Binder mutations against a BsuPI domain protein

The target is the intracellular proteinase inhibitor BsuPI domain-containing protein from Haloprofundus marisrubri.

Target sequence: MCTSVAGCTSFGDSRTTTGQSARVTIVLENPSDTEQRYEIEVVWGEGNRSQFSGVLQPAASDVEMLATTGTAPESATFFVGAANSGQSGTWNPTDCPDYRVDAVIENGNPSFETTCQV

Starting binder, the first template: NIYRFRMSRNAVEAYERYRDEENFYVYLFYFRVVQGGMSFEEAERELREFLEGLGIPEEERERLLRKFREVRGMSEEEVLRRLFGR

In silico complex, binder last:
């Protein structure tokens, strides 16, 4: 067992691997009684862009995850859009390699809370 | 180098509870087959590429690929119990 949980002993298992991957888990919910369209965009650092869209049926939820391989950037931007508006935020994938966004889409408007999962 | 996965809410909860990264990778590619319409052979190939991209050693990659083949044909409930249940 690595003692890194108490004192950063991951150095003892360094295999000279390239950087840590990063991911963001996006939980999307539509609590309303009408379908809700959405769009997700994540920009990893200055270049890599992930974009997708979908439709949430009434009272439905959906879970998407985006993951990188290779060195995590020090900045990423998350955007969630719906019919009437969009919301965005940023995080540091190097500080938080397992990020979570809980998005609610209601009446064409998104709102979200974020959490760093360790 | 950018991968997109879909998953069920139950899988999110299972991963958060048990934090078993190896089984999580197996589940993610299993889900591409049963919900994403990907053939099993294509999913196995992409899982191999994904594991290589993460820098996972060959011995461990082959072990995960064998586990992936073991869940072929199972329902999601069976897979989640097998991978994340006790």
């Amino acid at each position: 067992m690595c003692t890194s949980v108490a004192g950063c002993t991951s150095f003892g298992d360094s295999r000279t691997t390239t950087g840590q991957s990063a991911r963001v888990t996006i939980v999307l919910e539509n609590p309303s009684d009408t379908e809700q369209r959405y769009e997700i965009e994540v920009v990893w650092g200055e270049g890599n862009r992930s974009q997708f869209s979908g439709v949430l049926q009434p009272a439905a939820s959906d879970v998407e995850m985006l993951a990188t391989t290779g060195t995590a950037p020090e900045s990423a931007t998350f955007f969630v859009g719906a019919a009437n508006s969009g919301q965005s935020g940023t995080w540091n994938p190097t500080d938080c390699p397992d990020y979570r966004v809980d998005a609610v889409i209601e009446n064409g408007n998104p709102s979200f809370e974020t959490t760093c999962q360790v | 180098n950018i991968y997109r996965f879909r998953m069920s809410r139950n899988a999110v909860e299972a991963y958060e509870r048990y934090r078993d990264e190896e089984n999580f990778y197996v589940y993610l590619f299993y889900f591409r087959v049963v919900q994403g319409g990907m053939s099993f052979e294509e999913a196995e190939r992409e899982l191999r590429e994904f594991l290589e991209g993460l820098g996972i050693p060959e011995e461990e990659r082959e072990r995960l690929l064998r586990k992936f083949r073991e869940v072929r044909g199972m329902s999601e409930e069976e897979v989640l119990r097998r991978l994340f249940g006790r």

Every structure and every verdict on binding below comes from computation; none has been measured in an experiment.

Trial 1. Could you please describe how the N1K, E22G variant fares against the target compared with the template? Prediction: It fares better, and both mutations enter the template. Binder residue 1 sits in the loop that leads into the first strand. Its backbone hydrogen bonds with the backbone of target T69, and it does so equally well as N1 or K1. Residue 22, in the second helix, has no steady contact with the target as either E22 or G22. The contacts therefore don't explain the gain, and neither mutation can claim it alone.

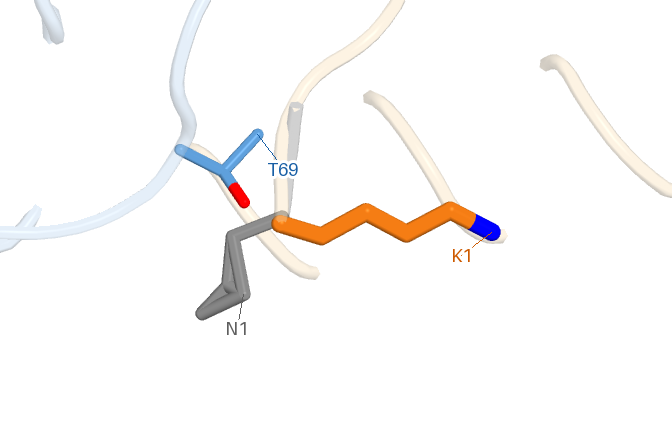
Close-up of N1K, with the old side chain in gray, the new one in orange and target residue T69 in blue. The close-ups each come from a single predicted structure, whose polar contacts are dashed; the discussion ignores those that don't recur across predictions.

Trial 2. I would appreciate it if you could let me know whether the F24D, G53A substitution tends to improve or spoil binding to the target. Prediction: It tends to spoil it, by a large margin, so the template stays as it was. In the second helix, binder F24 lies against target R23 and M65; D24 holds neither. A53, in the third helix, does gain a contact with target T69, but binder E21 loses its salt bridge with R23 and M7 its contact with V63. A likely reason is that a small, charged aspartate can't replace a large, greasy ring beside M65.

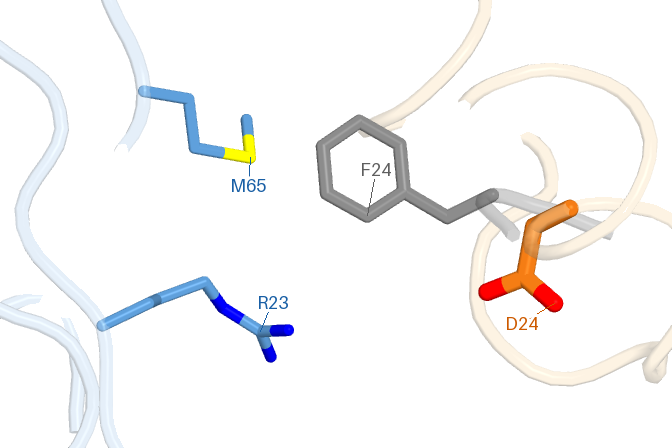
Close-up of F24D, with target residues R23 and M65.

Trial 3. Is F5L, E16L likely to make the binder stickier toward the target? Prediction: No, likely far less sticky, and neither mutation is kept. In the template, F5 sits mid-strand, where its backbone pairs with that of target M65 and its ring covers the M65 side chain. E16, on the first helix, forms a salt bridge with target R100. The model settles on no trustworthy placement for this variant, so its new contacts can't be read. Leucine is smaller than phenylalanine and carries no charge to answer R100, so either change could plausibly hurt.

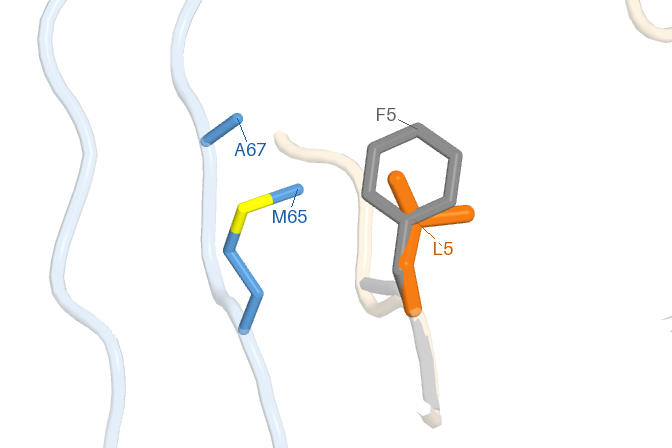
Close-up of F5L, with target residues M65 and A67.

Trial 4. Could you please describe how the F5L, R19F variant fares against the target compared with the template? Prediction: It fares far worse, and the template is unchanged. F5L returns with a different partner. Binder R19, in the loop after the first helix, forms a salt bridge with target D98, although it also sits near the like-charged R23. Once more the modelled complex is too uncertain to show what L5 and F19 do. An uncharged phenylalanine can't keep the bridge to D98, which may add to whatever F5L costs, but the two effects remain tangled.

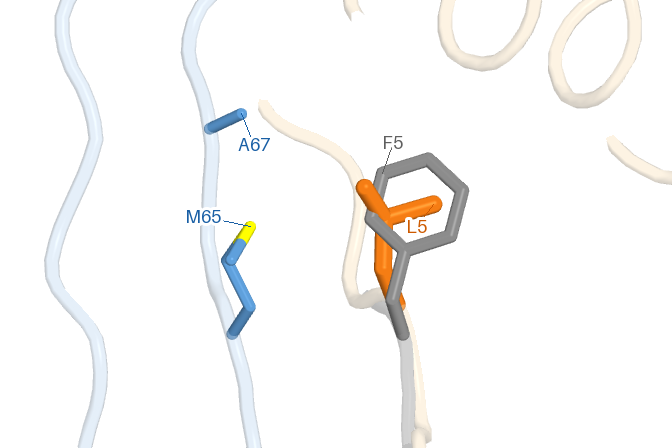
Close-up of F5L, with target residues M65 and A67.

Trial 5. I would appreciate it if you could let me know whether the F5Y, E16R substitution tends to improve or spoil binding to the target. Prediction: It tends to spoil it badly, and the template stands. Tyrosine keeps an aromatic ring at position 5 but adds a polar hydroxyl where F5 meets the greasy side chain of target M65. At position 16, arginine replaces the glutamate that pairs with target R100. No reliable pose emerges, so the fate of these contacts is unknown. The plainest suspicion is charge: R16 would face R100 with the same sign. The trial can't separate that from F5Y.

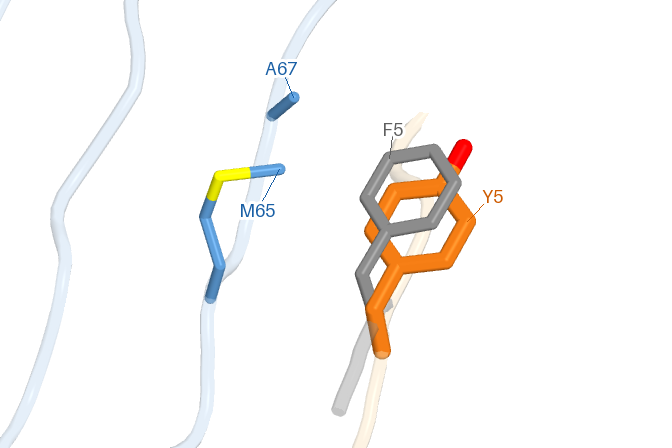
Close-up of F5Y, with target residues M65 and A67.

Trial 6. Is Y3I, R9H likely to make the binder stickier toward the target? Prediction: No, likely less sticky, so Y3 and R9 remain in the template. On the first strand, I3 does what Y3 does: its backbone pairs with target A67 and its side chain touches T69. The visible loss is at position 9, at the start of the first helix, where R9 has a salt bridge with target E29 and contact with V63, while H9 holds nothing steady. The binder also shifts, and M7 loses its backbone bond with V63. Histidine is mostly uncharged near neutral pH, which may explain the lost bridge.

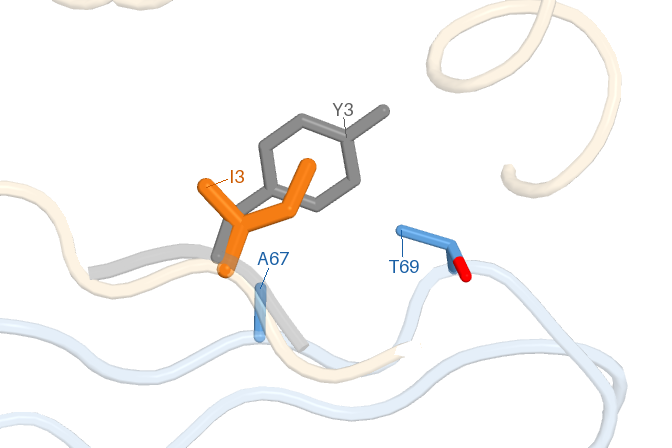
Close-up of Y3I, with target residues A67 and T69.

Trial 7. Could you please describe how the I2L, L54S variant fares against the target compared with the template? Prediction: It fares worse, and the template doesn't change. L2, near the start of the first strand, still rests on target W44, N48 and T68, just as I2 does. In the third helix, L54 leans on target T69, but S54 hardly reaches it. Binder F50 also loses T69, and L28 loses M65. Serine is small and polar, so the thinner greasy contact around T69 is a reasonable suspect, though I2L can't be cleared.

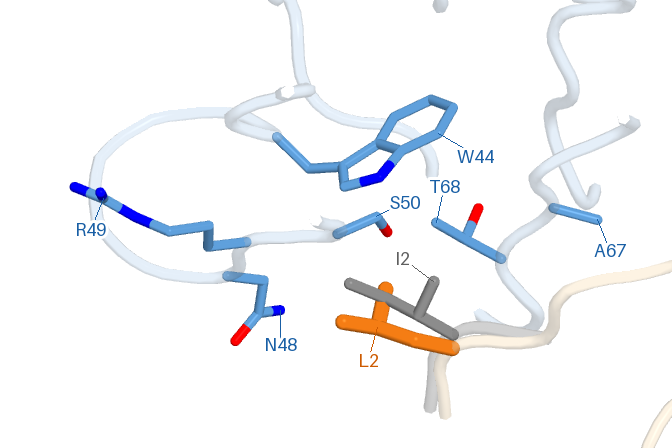
Close-up of I2L, with target residues W44, N48, R49, S50, A67 and T68.

Trial 8. I would appreciate it if you could let me know whether the R9N, E16L substitution tends to improve or spoil binding to the target. Prediction: It tends to spoil it, and strongly; the template keeps R9 and E16. Both positions lie on the first helix, and both hold salt bridges in the template: R9 with target E29, E16 with target R100. N9 finds a hydrogen bond to S61 instead, while L16 has only marginal contact with R100. Neither new side chain carries a charge, so the loss of two charge pairs probably outweighs the one new hydrogen bond.

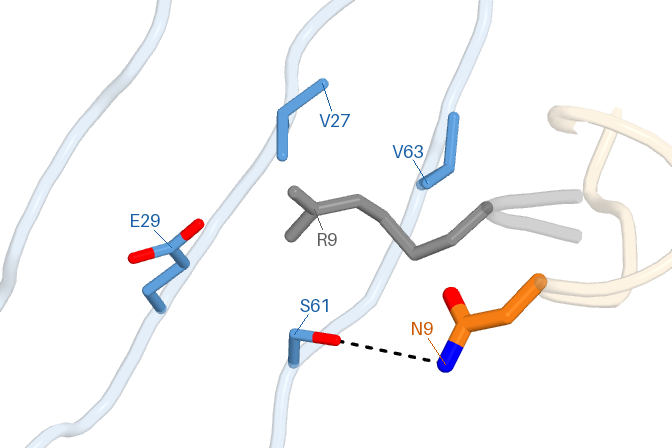
Close-up of R9N, with target residues V27, E29, S61 and V63.

Trial 9. Is K1Y, M7F likely to make the binder stickier toward the target? Prediction: No, likely far less sticky, and the template is retained. This is a puzzling one. Y1 preserves the backbone pairing with target T69 and adds another backbone hydrogen bond to it. F7, at the far end of the same strand, keeps its backbone bond with V63 and touches both V63 and M65. Binder I2 even gains contact with L66. The listed contacts give no reason for the drop, a reminder that more contacts needn't mean better predicted binding.

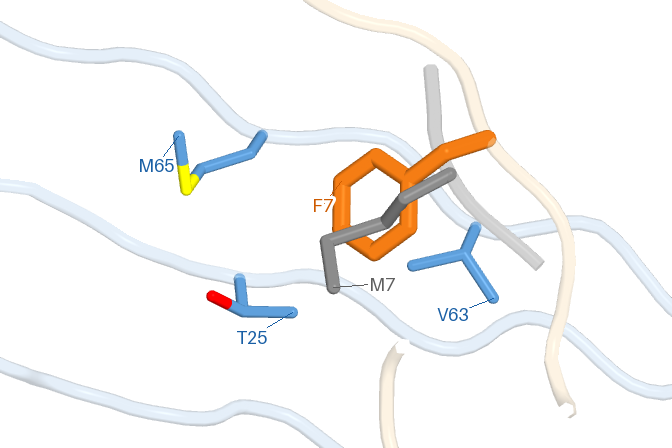
Close-up of M7F, with target residues T25, V63 and M65.

Trial 10. Could you please describe how the I2N, A14L variant fares against the target compared with the template? Prediction: It fares far worse, and the template stays put. I2 rests its greasy side chain on target W44, N48 and T68. N2 swaps that for a single hydrogen bond to T68. Position 14, on the first helix, has no steady target contact before or after. The whole binder shifts, and two salt bridges disappear: R9 with target E29, and E21 with target R23. Polar asparagine is probably a poor match for the broad, greasy face of W44, though A14L may contribute too.

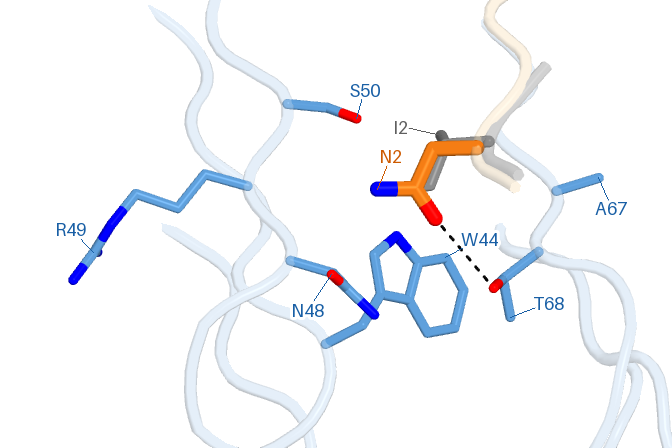
Close-up of I2N, with target residues W44, N48, R49, S50, A67 and T68.

Trial 11. I would appreciate it if you could let me know whether the F5Y, M7F substitution tends to improve or spoil binding to the target. Prediction: It tends to spoil it severely, so F5 and M7 stay in the template. These neighbors on the first strand pair through their backbones with target M65 and V63, and their side chains cover the same two residues. With both changed, the model is unsure where the binder belongs, and no new contacts can be trusted. The added hydroxyl of Y5 and the stiffer ring of F7 may both fit poorly, but the trial can't divide the blame.

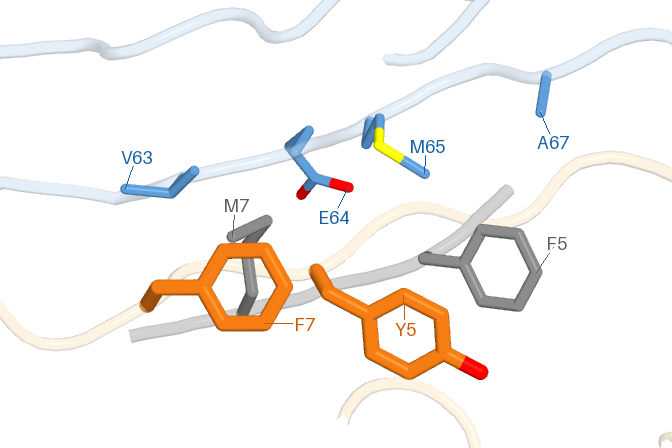
F5Y and M7F, with the variant laid onto the earlier design's pose, and target residues V63, E64, M65 and A67.

Trial 12. Is D20P, G22K likely to make the binder stickier toward the target? Prediction: No, likely less sticky, and neither mutation is adopted. D20 lies in the loop before the second helix and G22 near that helix's start. Neither residue touches the target steadily, and neither do P20 and K22. Nearby, binder Y15 gains a hydrogen bond to target D98, while F24 loses its contact with R23. Those small changes point in opposite directions, so the contacts leave the result largely unexplained.

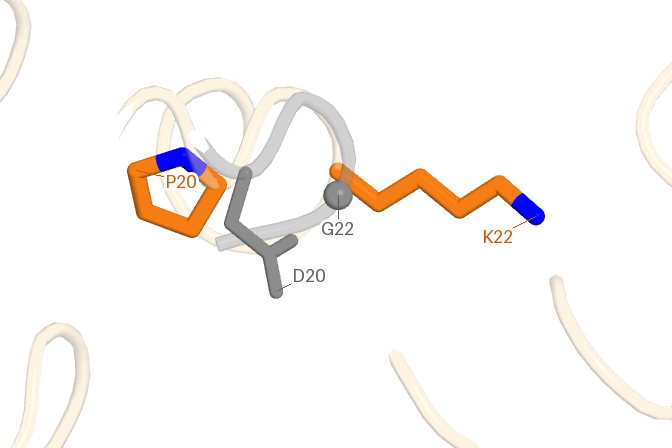
Close-up of D20P and G22K, where no target residue is close enough to be drawn.

Trial 13. Could you please describe how the Y3S, G53L variant fares against the target compared with the template? Prediction: It fares far worse, and the template holds. Y3 pairs through its backbone with target A67 and lays its ring on T69; G53, in the third helix, only grazes T69 and G70. The computed pose is too doubtful to show what S3 and L53 do. Serine is much smaller than tyrosine and would leave little to cover T69, while leucine adds bulk where glycine leaves room. Either could be responsible.

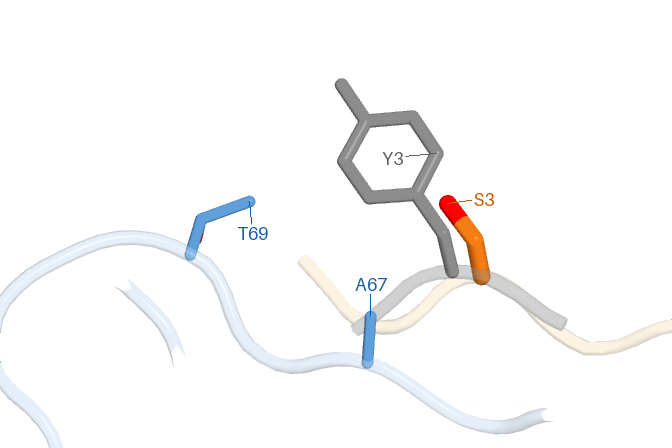
Close-up of Y3S, with target residues A67 and T69.

Trial 14. I would appreciate it if you could let me know whether the G55S, R63E substitution tends to improve or spoil binding to the target. Prediction: It tends to improve it, and both mutations join the template. Neither position, 55 in the loop after the third helix or 63 in the fourth helix, touches the target steadily before or after. The changes appear elsewhere: the side chain of binder Y25 gains hydrogen bonds to the backbone of target G19 and S21, and I56 now rests on T18. A firmer hold on this target loop may account for the gain, but the trial doesn't show which mutation brings it about.

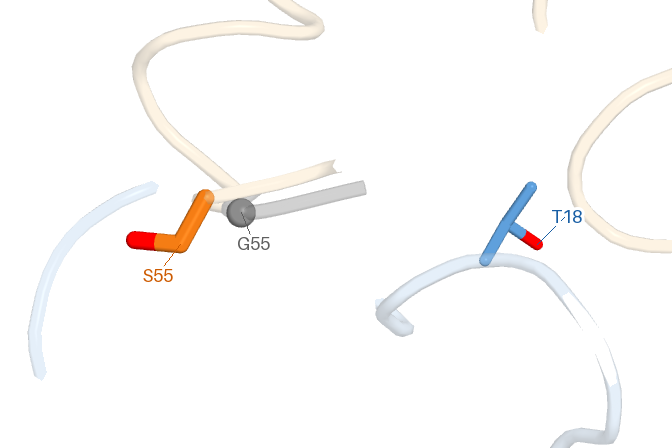
Close-up of G55S, with target residue T18.

Trial 15. Is F5M, L64E likely to make the binder stickier toward the target? Prediction: No, likely far less sticky, and the template keeps F5 and L64. Methionine is greasy like phenylalanine, but it is a flexible chain, not a flat ring, and may cover target M65 less well. L64, in the fourth helix, has only a slight contact with target T18, and E64 brings a charge there. The model commits to no clear binding arrangement, so neither idea can be checked against contacts.

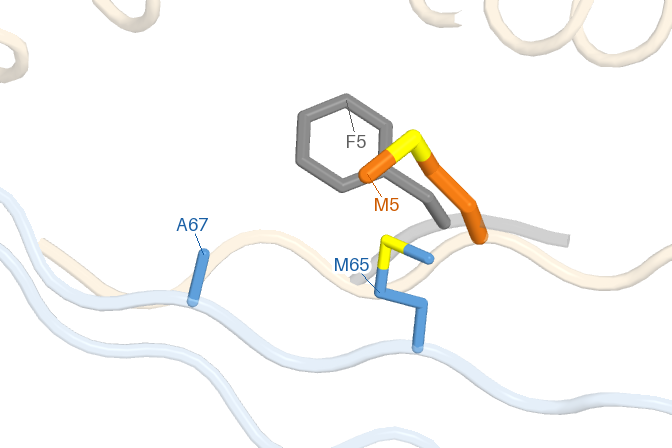
Close-up of F5M, with target residues M65 and A67.

Trial 16. Could you please describe how the Y25L, E60Y variant fares against the target compared with the template? Prediction: It fares far worse, and the template is kept. Y25, in the second helix, holds the backbone of target G19 and S21 by hydrogen bonds. L25 has no polar group to do this and only brushes T18. In the fourth helix, E60 touches target T17, whereas Y60 makes no steady contact. Binder L54 also loses S21. The lost hydrogen bonds are a sensible explanation, though E60Y may share in the damage.

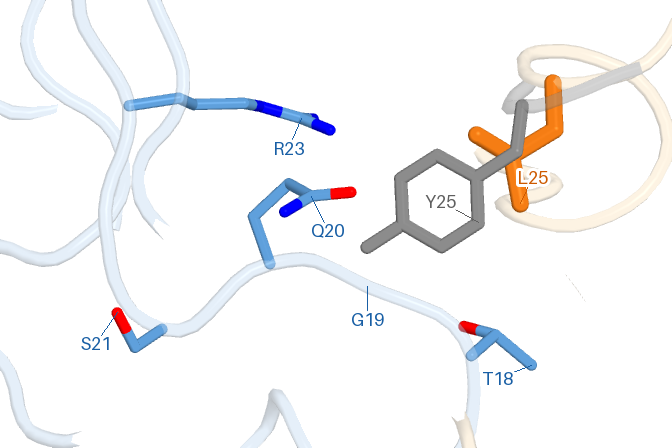
Close-up of Y25L, with target residues T18, G19, Q20, S21 and R23.

Trial 17. I would appreciate it if you could let me know whether the F5M, E16R substitution tends to improve or spoil binding to the target. Prediction: It tends to spoil it, again by a wide margin, and the template is untouched. Here the pose can be read. M5 keeps the backbone pairing with target M65 but loses the side-chain contact. R16 replaces a salt bridge with a like charge close to R100. Y3 also loses T69, and R9 loses V63. Repulsion at R100 and the poorer cover over M65 both fit the drop, and their shares can't be told apart.

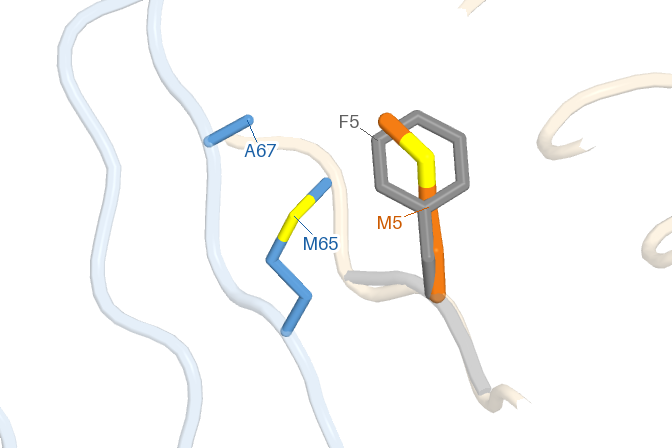
Close-up of F5M, with target residues M65 and A67.

Trial 18. Is F24Y, L64N likely to make the binder stickier toward the target? Prediction: No, likely far less sticky, and the mutations are dropped. Y24 still touches target M65 but lets go of R23. N64 loses the faint contact L64 has with T18. Y25 gives up its hydrogen bond to the backbone of G19, and R9 its contact with V63, while Y15 gains a hydrogen bond to D98. The extra hydroxyl on Y24 may sit badly in a greasy spot, but the partner mutation keeps this uncertain.

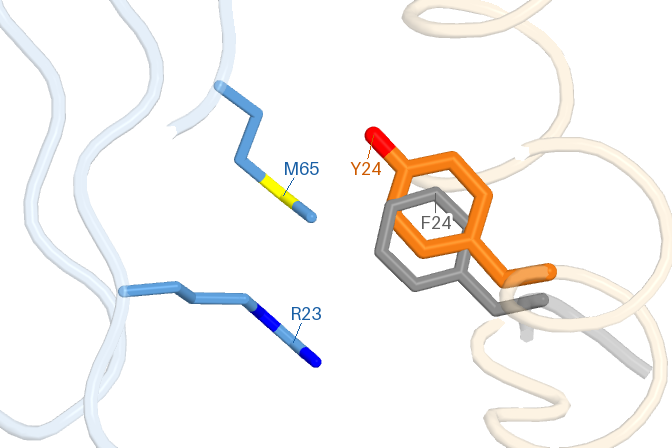
Close-up of F24Y, with target residues R23 and M65.

Trial 19. Could you please describe how the F5E, M7F variant fares against the target compared with the template? Prediction: It fares far worse, and the template remains the one from trial 14. E5 would place a negative charge where F5 covers the greasy side chain of target M65, an unfavorable exchange on plain chemistry. F7 again replaces M7, which lies over V63 and M65. The model offers no dependable pose, so what becomes of these contacts is unknown, as is the share owed to each mutation.

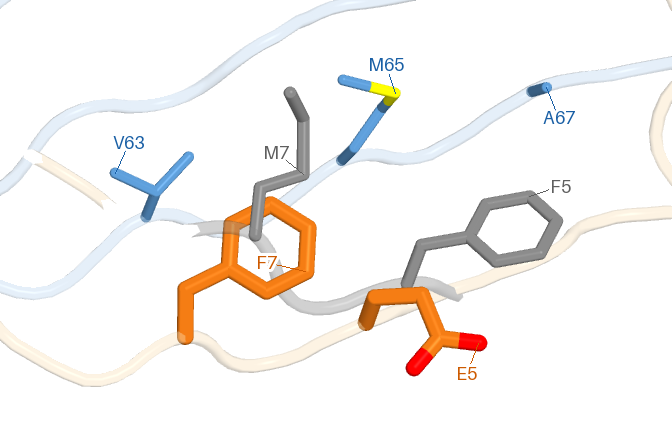
Close-up of F5E and M7F, with target residues V63, M65 and A67.

The best design overall is the starting binder with N1K, E22G, G55S and R63E, and it is predicted to bind far better than the start.

Final binder: KIYRFRMSRNAVEAYERYRDEGNFYVYLFYFRVVQGGMSFEEAERELREFLEGLSIPEEEREELLRKFREVRGMSEEEVLRRLFGR

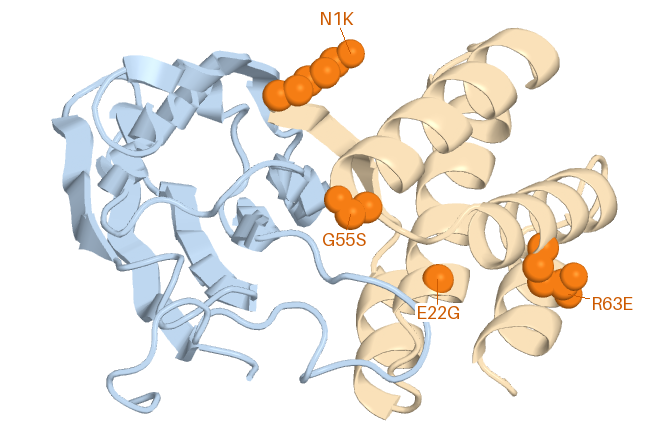
The whole final complex, with the target in pale blue, the binder in pale orange and the side chains that differ from the start as orange spheres.

What does this target want from a binder? The predictions favor a first strand that pairs, backbone to backbone, with target V63, M65, A67 and T69, through binder residues 7, 5, 3 and 1. Pairing alone isn't enough, because the side chains matter as well. Position 5 favors phenylalanine: leucine, tyrosine, methionine and glutamate all fare far worse there, though always alongside a second mutation. Position 7 favors methionine over phenylalanine, with the same doubt. Position 2 wants a greasy side chain against W44; asparagine looks poor, and leucine keeps the contacts but is tested only beside L54S. Position 24 favors phenylalanine over aspartate or tyrosine, and position 54 appears to favor leucine over serine.

Around this greasy center, charges should be matched. The predictions favor a positive residue at 9 facing target E29, a negative one at 16 facing R100, and a positive one at 19 facing D98. Removing these charges, or reversing the one at 16, always accompanies a weaker prediction. R4 and R6 form salt bridges with target E64, and R6 also with D62, but neither is varied here, so their importance is untested.

At the target's loop from T17 to S21, a tyrosine at 25 that can hydrogen bond to the backbone looks valuable. What to avoid is polar or charged groups over M65, like charges near R100, and small polar residues where T69 needs cover. Both improvements come from mutations that don't add side-chain contacts of their own, so positions away from the interface also deserve attention, even when the contacts can't say why.